Mutations in a nanobody directed at the ribonuclease VapC

The target is the bacterial ribonuclease VapC, or possibly one domain of it. Its site is mostly helical and combines hydrophobic side chains with acidic and basic ones.

Target sequence: MRAVLDASALLALLLDEPGAQRVEEALAEGAAISAVNLAEALSKLAERGGDPKGVRDRLKREGILGEVLVVFPFTEEDALGVARLRPLTRSLGLSLGDRACLALAQRLNLPALTADASWGALSLGVAVEVVR

Starting nanobody: QVKLEESGGGLVQAGGSLRLSCAASGSTSRINLLGWFRQAPGKEREFVADILIRRGKAYYADSVKGRFTIYRDNYKNTVYLQMNSLKPEDTAVYYCNAFIIRGLIDYWGQGTQVTVSS

Structure prediction before any mutation:
Amino acid sequence: MRAVLDASALLALLLDEPGAQRVEEALAEGAAISAVNLAEALSKLAERGGDPKGVRDRLKREGILGEVLVVFPFTEEDALGVARLRPLTRSLGLSLGDRACLALAQRLNLPALTADASWGALSLGVAVEVVR
Amino acid sequence: QVKLEESGGGLVQAGGSLRLSCAASGSTSRINLLGWFRQAPGKEREFVADILIRRGKAYYADSVKGRFTIYRDNYKNTVYLQMNSLKPEDTAVYYCNAFIIRGLIDYWGQGTQVTVSS
Repeated sequence: MRAVLDASALLALLLDEPGAQRVEEALAEGAAISAVNLAEALSKLAERGGDPKGVRDRLKREGILGEVLVVFPFTEEDALGVARLRPLTRSLGLSLGDRACLALAQRLNLPALTADASWGALSLGVAVEVVR
Repeated sequence: QVKLEESGGGLVQAGGSLRLSCAASGSTSRINLLGWFRQAPGKEREFVADILIRRGKAYYADSVKGRFTIYRDNYKNTVYLQMNSLKPEDTAVYYCNAFIIRGLIDYWGQGTQVTVSS
């Protein structure tokens, strides 16, 4: 498994934004995403007038969701990880969703993959890769 | 660009059959799913069936499972929807849809009317 995606990385692929190819390459090697970050990405698509159920269903049919991109539930262990990350990430204003991605990446011992360049300033003991 | 040409719609008695076809042309190499949606008057467009172009696996809405079959002609970039045991509730405009995941791009055909009389 190559990396844990945040919502911005997944959206870069789905909206064909800068970084889309790097995300596609990471998916080809296998990736993970927290259900929280999947919810964020689908919510952004709904805000843009999209059809989140239709997108989810198509991604599952293509074998992306569930095979290439494994969705992890948000657990009590993740909640503790998110809490521990709050003081370490406060200066960057990372959301609960951002910390859910980082918490999952830490416990899976995988790099976090993001389209948000501000994550490049993090010094957490988990590798961060910015796709833009 | 992808262009979609539909055919095969018409008027049929309940219990009858129709076959729709959709030919995709243009820049078709990126298409992930090719299939059919339908829209009855006053209702939202709904998924009917689609097929993975590269792998040939078909997917169906629950309302049509066992009655409709989607299949492809790999050589012609054409998909067919065989509709059997048709009901008045199947009356709708049927739209061919091509979907590309990267960019969430939808292409739509012009629609073909299917009318099932009781």

Both chains are numbered sequentially, without an antibody numbering scheme. Every structure and outcome here is computed, and binding has not been measured. At the start, the nanobody's CDR1 and CDR2 loops face target R58, R61 and E62, while CDR3 also reaches the region around target L14 and D16. Each design is made from the best one so far, called the reference, and compared with it. All mutations are in the nanobody.

The first design combines T28I, F99Y and I101V. T28 in CDR1 has no stable contact; in CDR3, F99 lies against target R58, and I101 against target L59, E62 and I64. The design outperforms the start in silico and becomes the reference. I28 still has no stable partner, Y99 stays on R58, and V101 keeps only E62, so the contacts do not explain the gain.

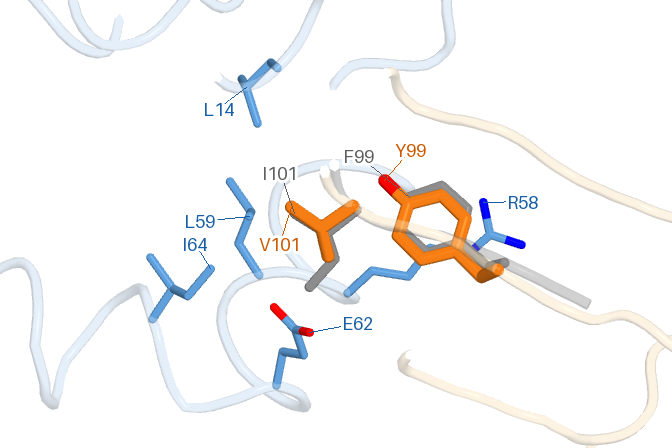
I101V and F99Y beside target R58, L59, E62 and I64, with old side chains gray, new ones orange and target residues blue. The close-ups each come from a single predicted structure, whose polar contacts are dashed; the description keeps to bonds found in a majority of the models.

D50N alters the CDR2 aspartate that forms a salt bridge with target R61, and N97A the CDR3 asparagine that hydrogen-bonds to target R58. The pair is predicted to be severely damaging. No reliable complex emerges, plausibly because asparagine lacks the charge and alanine the polar group that engaged these arginines.

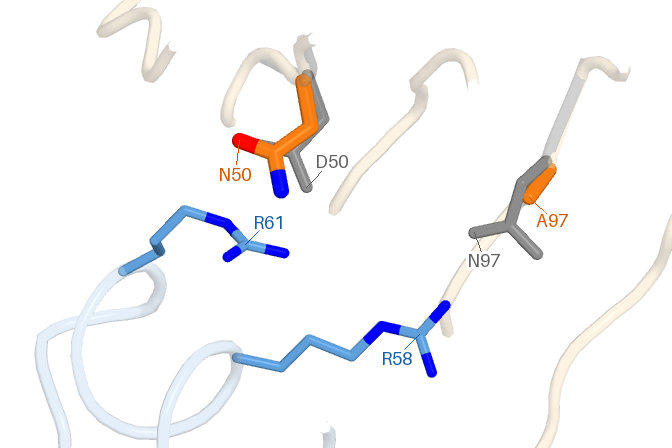
D50N and N97A overlaid on the reference pose, with target R58 and R61.

The next design carries D50A, Y59D and R102S. D50 pairs with target R61, while Y59 in CDR2 rests on that arginine and hydrogen-bonds to its backbone. R102 in CDR3 touches target L13 and A20 and forms salt bridges with D16 and E24. By the model, binding is far less likely. The pose is uncertain, perhaps because charge pairs are removed on both sides of the site.

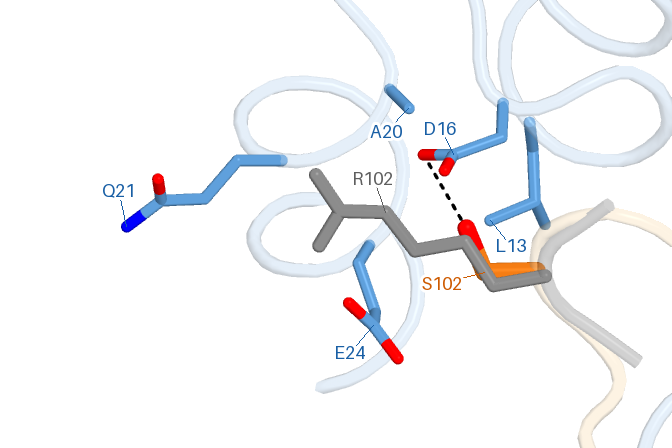
R102S with target L13, D16, A20 and E24.

D50W, Y99E and V101Q change residues that contact target R61, R58 and E62, respectively. This design greatly underperforms in silico and cannot be placed with confidence. Glutamate could in principle pair with R58, but apparently cannot offset the other changes.

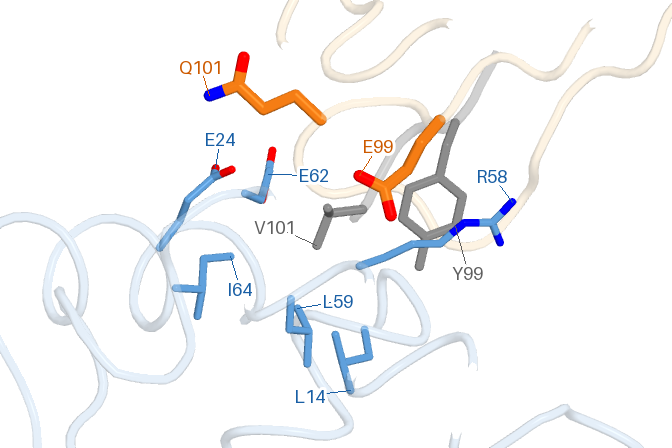
V101Q and Y99E overlaid on the reference pose, near target R58 and E62.

G103Y and L104K fall where the CDR3 backbone hydrogen-bonds to that of target L14, and where the L104 side chain nestles among target L14, L45 and V55. They are predicted to be highly damaging, and leave the pose unresolved. Lysine would bring charge into a hydrophobic pocket, and tyrosine may disfavor a loop shape that glycine allows.

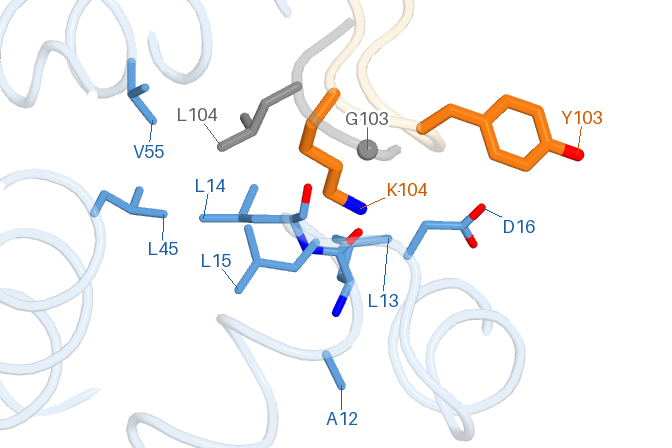
L104K and G103Y overlaid on the reference pose, near target L14, L45 and V55.

L33D, Y59W and R102E replace the CDR1 leucine lying on target R58, the tyrosine on R61 and the arginine paired with D16 and E24. The result is much less likely to bind, by the model, which finds no dependable arrangement. Repulsion between E102 and the two target acids is one likely contributor.

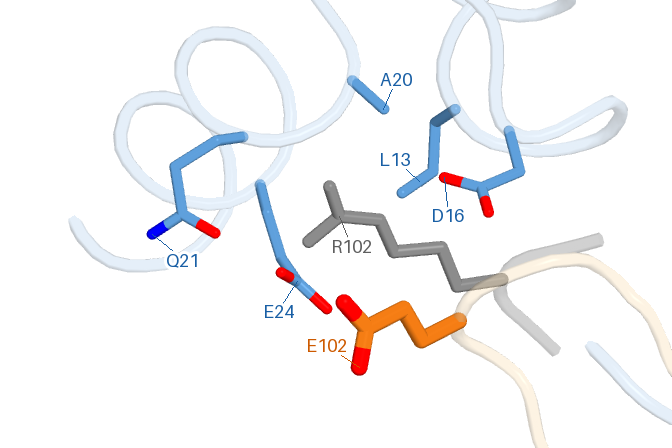
R102E overlaid on the reference pose, with target D16 and E24.

Another design joins N32Y, R54F and Y99V. N32 in CDR1 hydrogen-bonds to target E62, R54 in CDR2 bonds to the E62 backbone, and Y99 covers target R58. It underperforms by a wide margin in silico, without a trustworthy pose. Lost hydrogen bonds and the missing ring at position 99 could each matter.

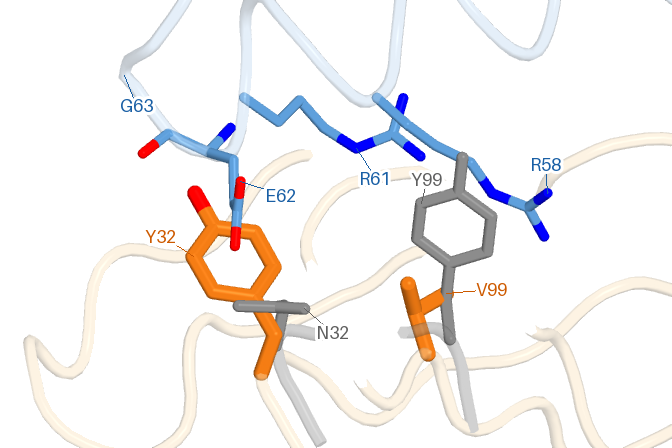
N32Y and Y99V overlaid on the reference pose, near target R58 and E62.

Y59S and Y99H exchange the tyrosines lying against target R61 and R58. The change is predicted to be strongly damaging. H99 still meets R58, but S59 has no lasting contact, suggesting that serine is too short. Despite new contacts elsewhere, nanobody F47 leaves R61, L33 leaves R58, and N32 loses its hydrogen bond to target E62.

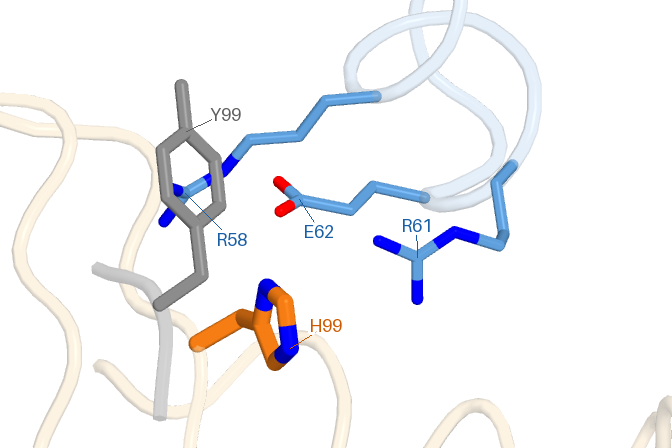
Y99H with target R58, R61 and E62.

N32D, L33D and D50W act on partners of target E62, R58 and R61, respectively. By the model, this nanobody is far less likely to bind. W50 lies against both arginines but cannot form a salt bridge, and both new aspartates sit close to E62, which probably repels them.

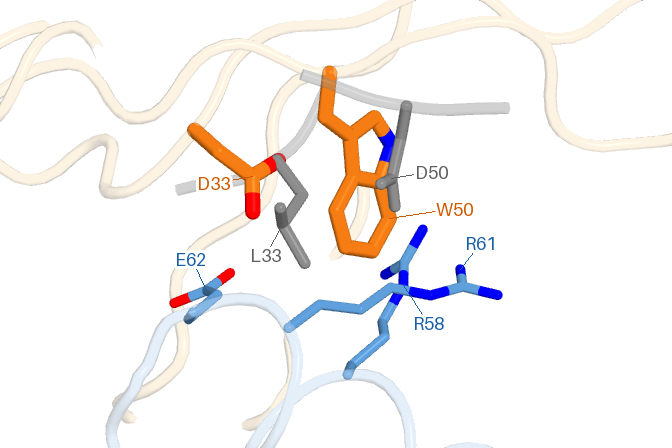
L33D and D50W beside target R58, R61 and E62.

N32S and L33R change the CDR1 neighbors of target E62 and R58, while L104M changes the leucine in the hydrophobic pocket. In silico, the combination underperforms heavily and has no well-defined pose. R33 might be repelled by the target arginines, so the conservative methionine cannot be judged separately.

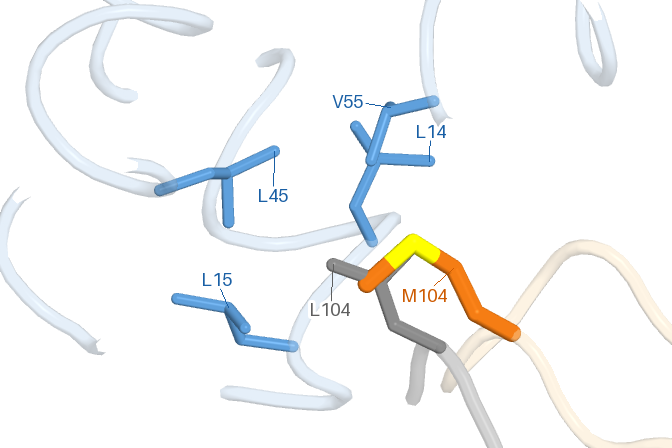
L104M among target L14, L15, L45 and V55.

L104Y replaces the same pocket leucine, and D106A the CDR3 aspartate paired with target R58. Together they are predicted to be very damaging. The model cannot settle on a complex; tyrosine may overfill the pocket, and alanine offers R58 no countercharge.

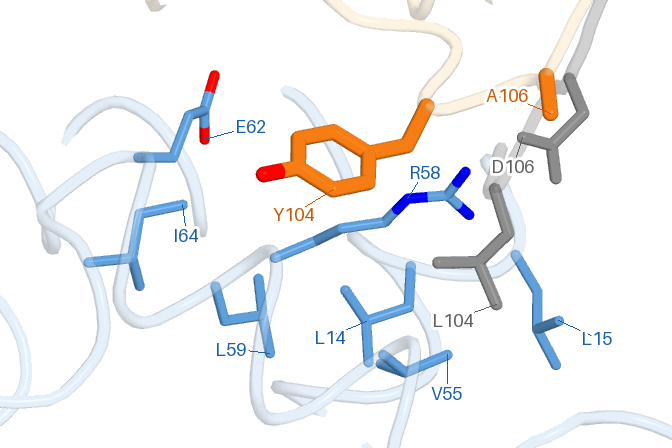
L104Y and D106A overlaid on the reference pose, with target L14, V55 and R58.

Within CDR1, R30Y alters a residue that grazes target D16, and N32H one that hydrogen-bonds to target E62. Binding becomes much less likely, by the model, and the placement is unreliable. Since R30 makes so little contact, disturbance at position 32 is the likelier cause.

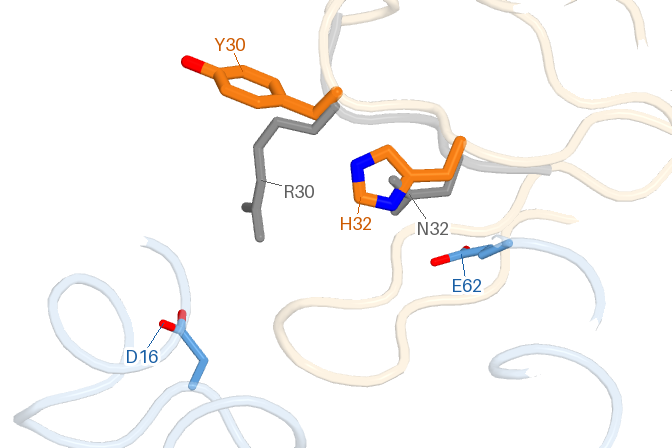
N32H and R30Y near target D16 and E62.

R30W changes that peripheral arginine, together with V101Q at the valine touching target E62. This design markedly underperforms the reference in silico. W30 finds no stable partner and Q101 remains on E62, but nanobody N32 loses its hydrogen bond, and R102 its contacts with target L13 and A20. The harm may therefore be indirect.

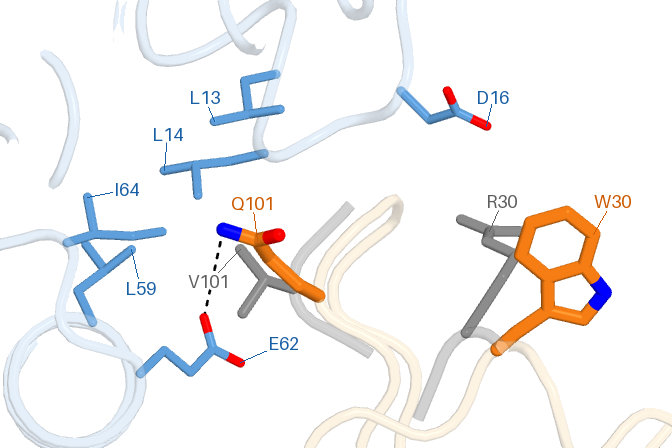
V101Q and R30W with target L13, D16, L59, E62 and I64.

Y99F, V101F and L104A alter the CDR3 contacts with target R58, target E62 and the pocket. They are predicted to be damaging, though less so than the preceding design. F99 stays on R58, F101 shifts to target L13, and A104 keeps its backbone hydrogen bond but loses the pocket contacts. Nanobody N32 trades target E62 for E24, and Y59 loses its bond to target R61. Both the vacated pocket and this rearrangement may contribute.

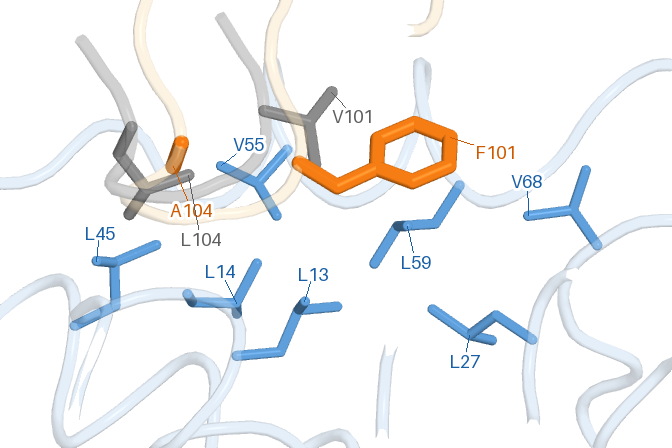
V101F and L104A among target L13, L14, L45 and V55.

In CDR2, L52Q replaces a leucine resting on target E62, and R55G an arginine that only brushes target E67. The design far outperforms the reference in silico and takes its place. Q52 stays against E62 and adds hydrogen bonds to the backbone of target R61 and E62, while G55 has no persistent contact. Nanobody L33 now reaches E62, and V101 reaches target L59 and I64. An amide satisfying exposed backbone groups is a plausible explanation, although neither mutation is tested alone.

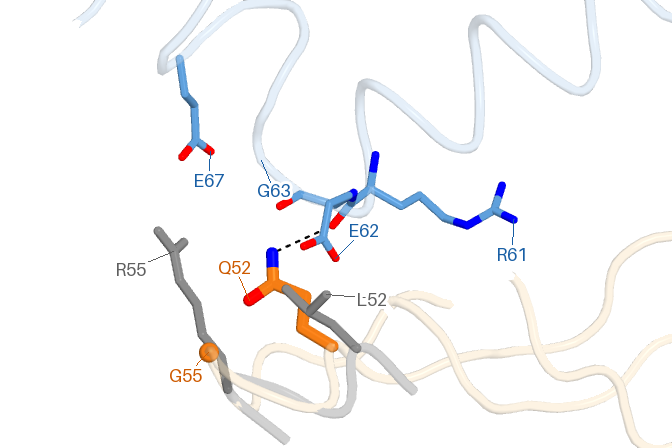
L52Q and R55G beside target R61, E62, G63 and E67.

On this reference, R102Y and D106E change the arginine paired with target D16 and E24 and the aspartate paired with target R58. The design is far less likely to bind, by the model, and yields no convincing complex. Tyrosine cannot form salt bridges, and the longer glutamate may misplace its charge.

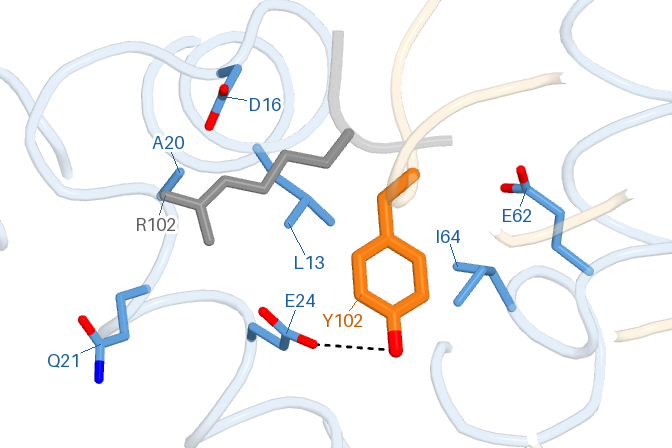
R102Y with target L13, D16, A20, Q21 and E24.

The best design overall carries T28I, L52Q, R55G, F99Y and I101V. It greatly outperforms the starting nanobody in silico, and its interface is predicted with confidence.

Final nanobody: QVKLEESGGGLVQAGGSLRLSCAASGSISRINLLGWFRQAPGKEREFVADIQIRGGKAYYADSVKGRFTIYRDNYKNTVYLQMNSLKPEDTAVYYCNAYIVRGLIDYWGQGTQVTVSS

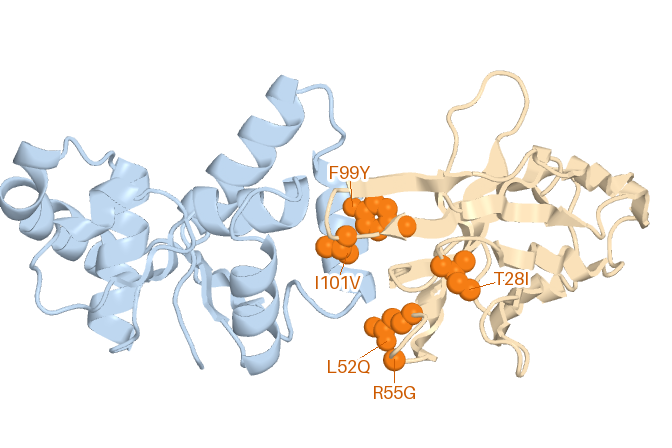
The final complex, with the target pale blue, the nanobody pale orange and side chains that differ from the start as orange spheres.

The predictions favor a binder that surrounds each of the site's arginines with an acid and aromatic surface. Target R58 is met by nanobody D106 and Y99, supported by N97 and L33; target R61 is met by D50, Y59 and F47. Around target E62, neutral amides are favored, with N32 hydrogen-bonding to it and Q52 to the backbone there.

In CDR3, the favored arrangement has arginine at 102 for target D16 and E24, a compact hydrophobic residue at 101, and glycine and leucine at 103 and 104. These last two bond to the backbone of target L14, and the leucine fills the pocket lined by target L14, L45 and V55.

The predictions argue against removing the salt bridges, placing acids near target E62, D16 or E24, and making position 104 charged, much larger or much smaller. Because every design changes several residues at once, each preference for a single position remains an inference.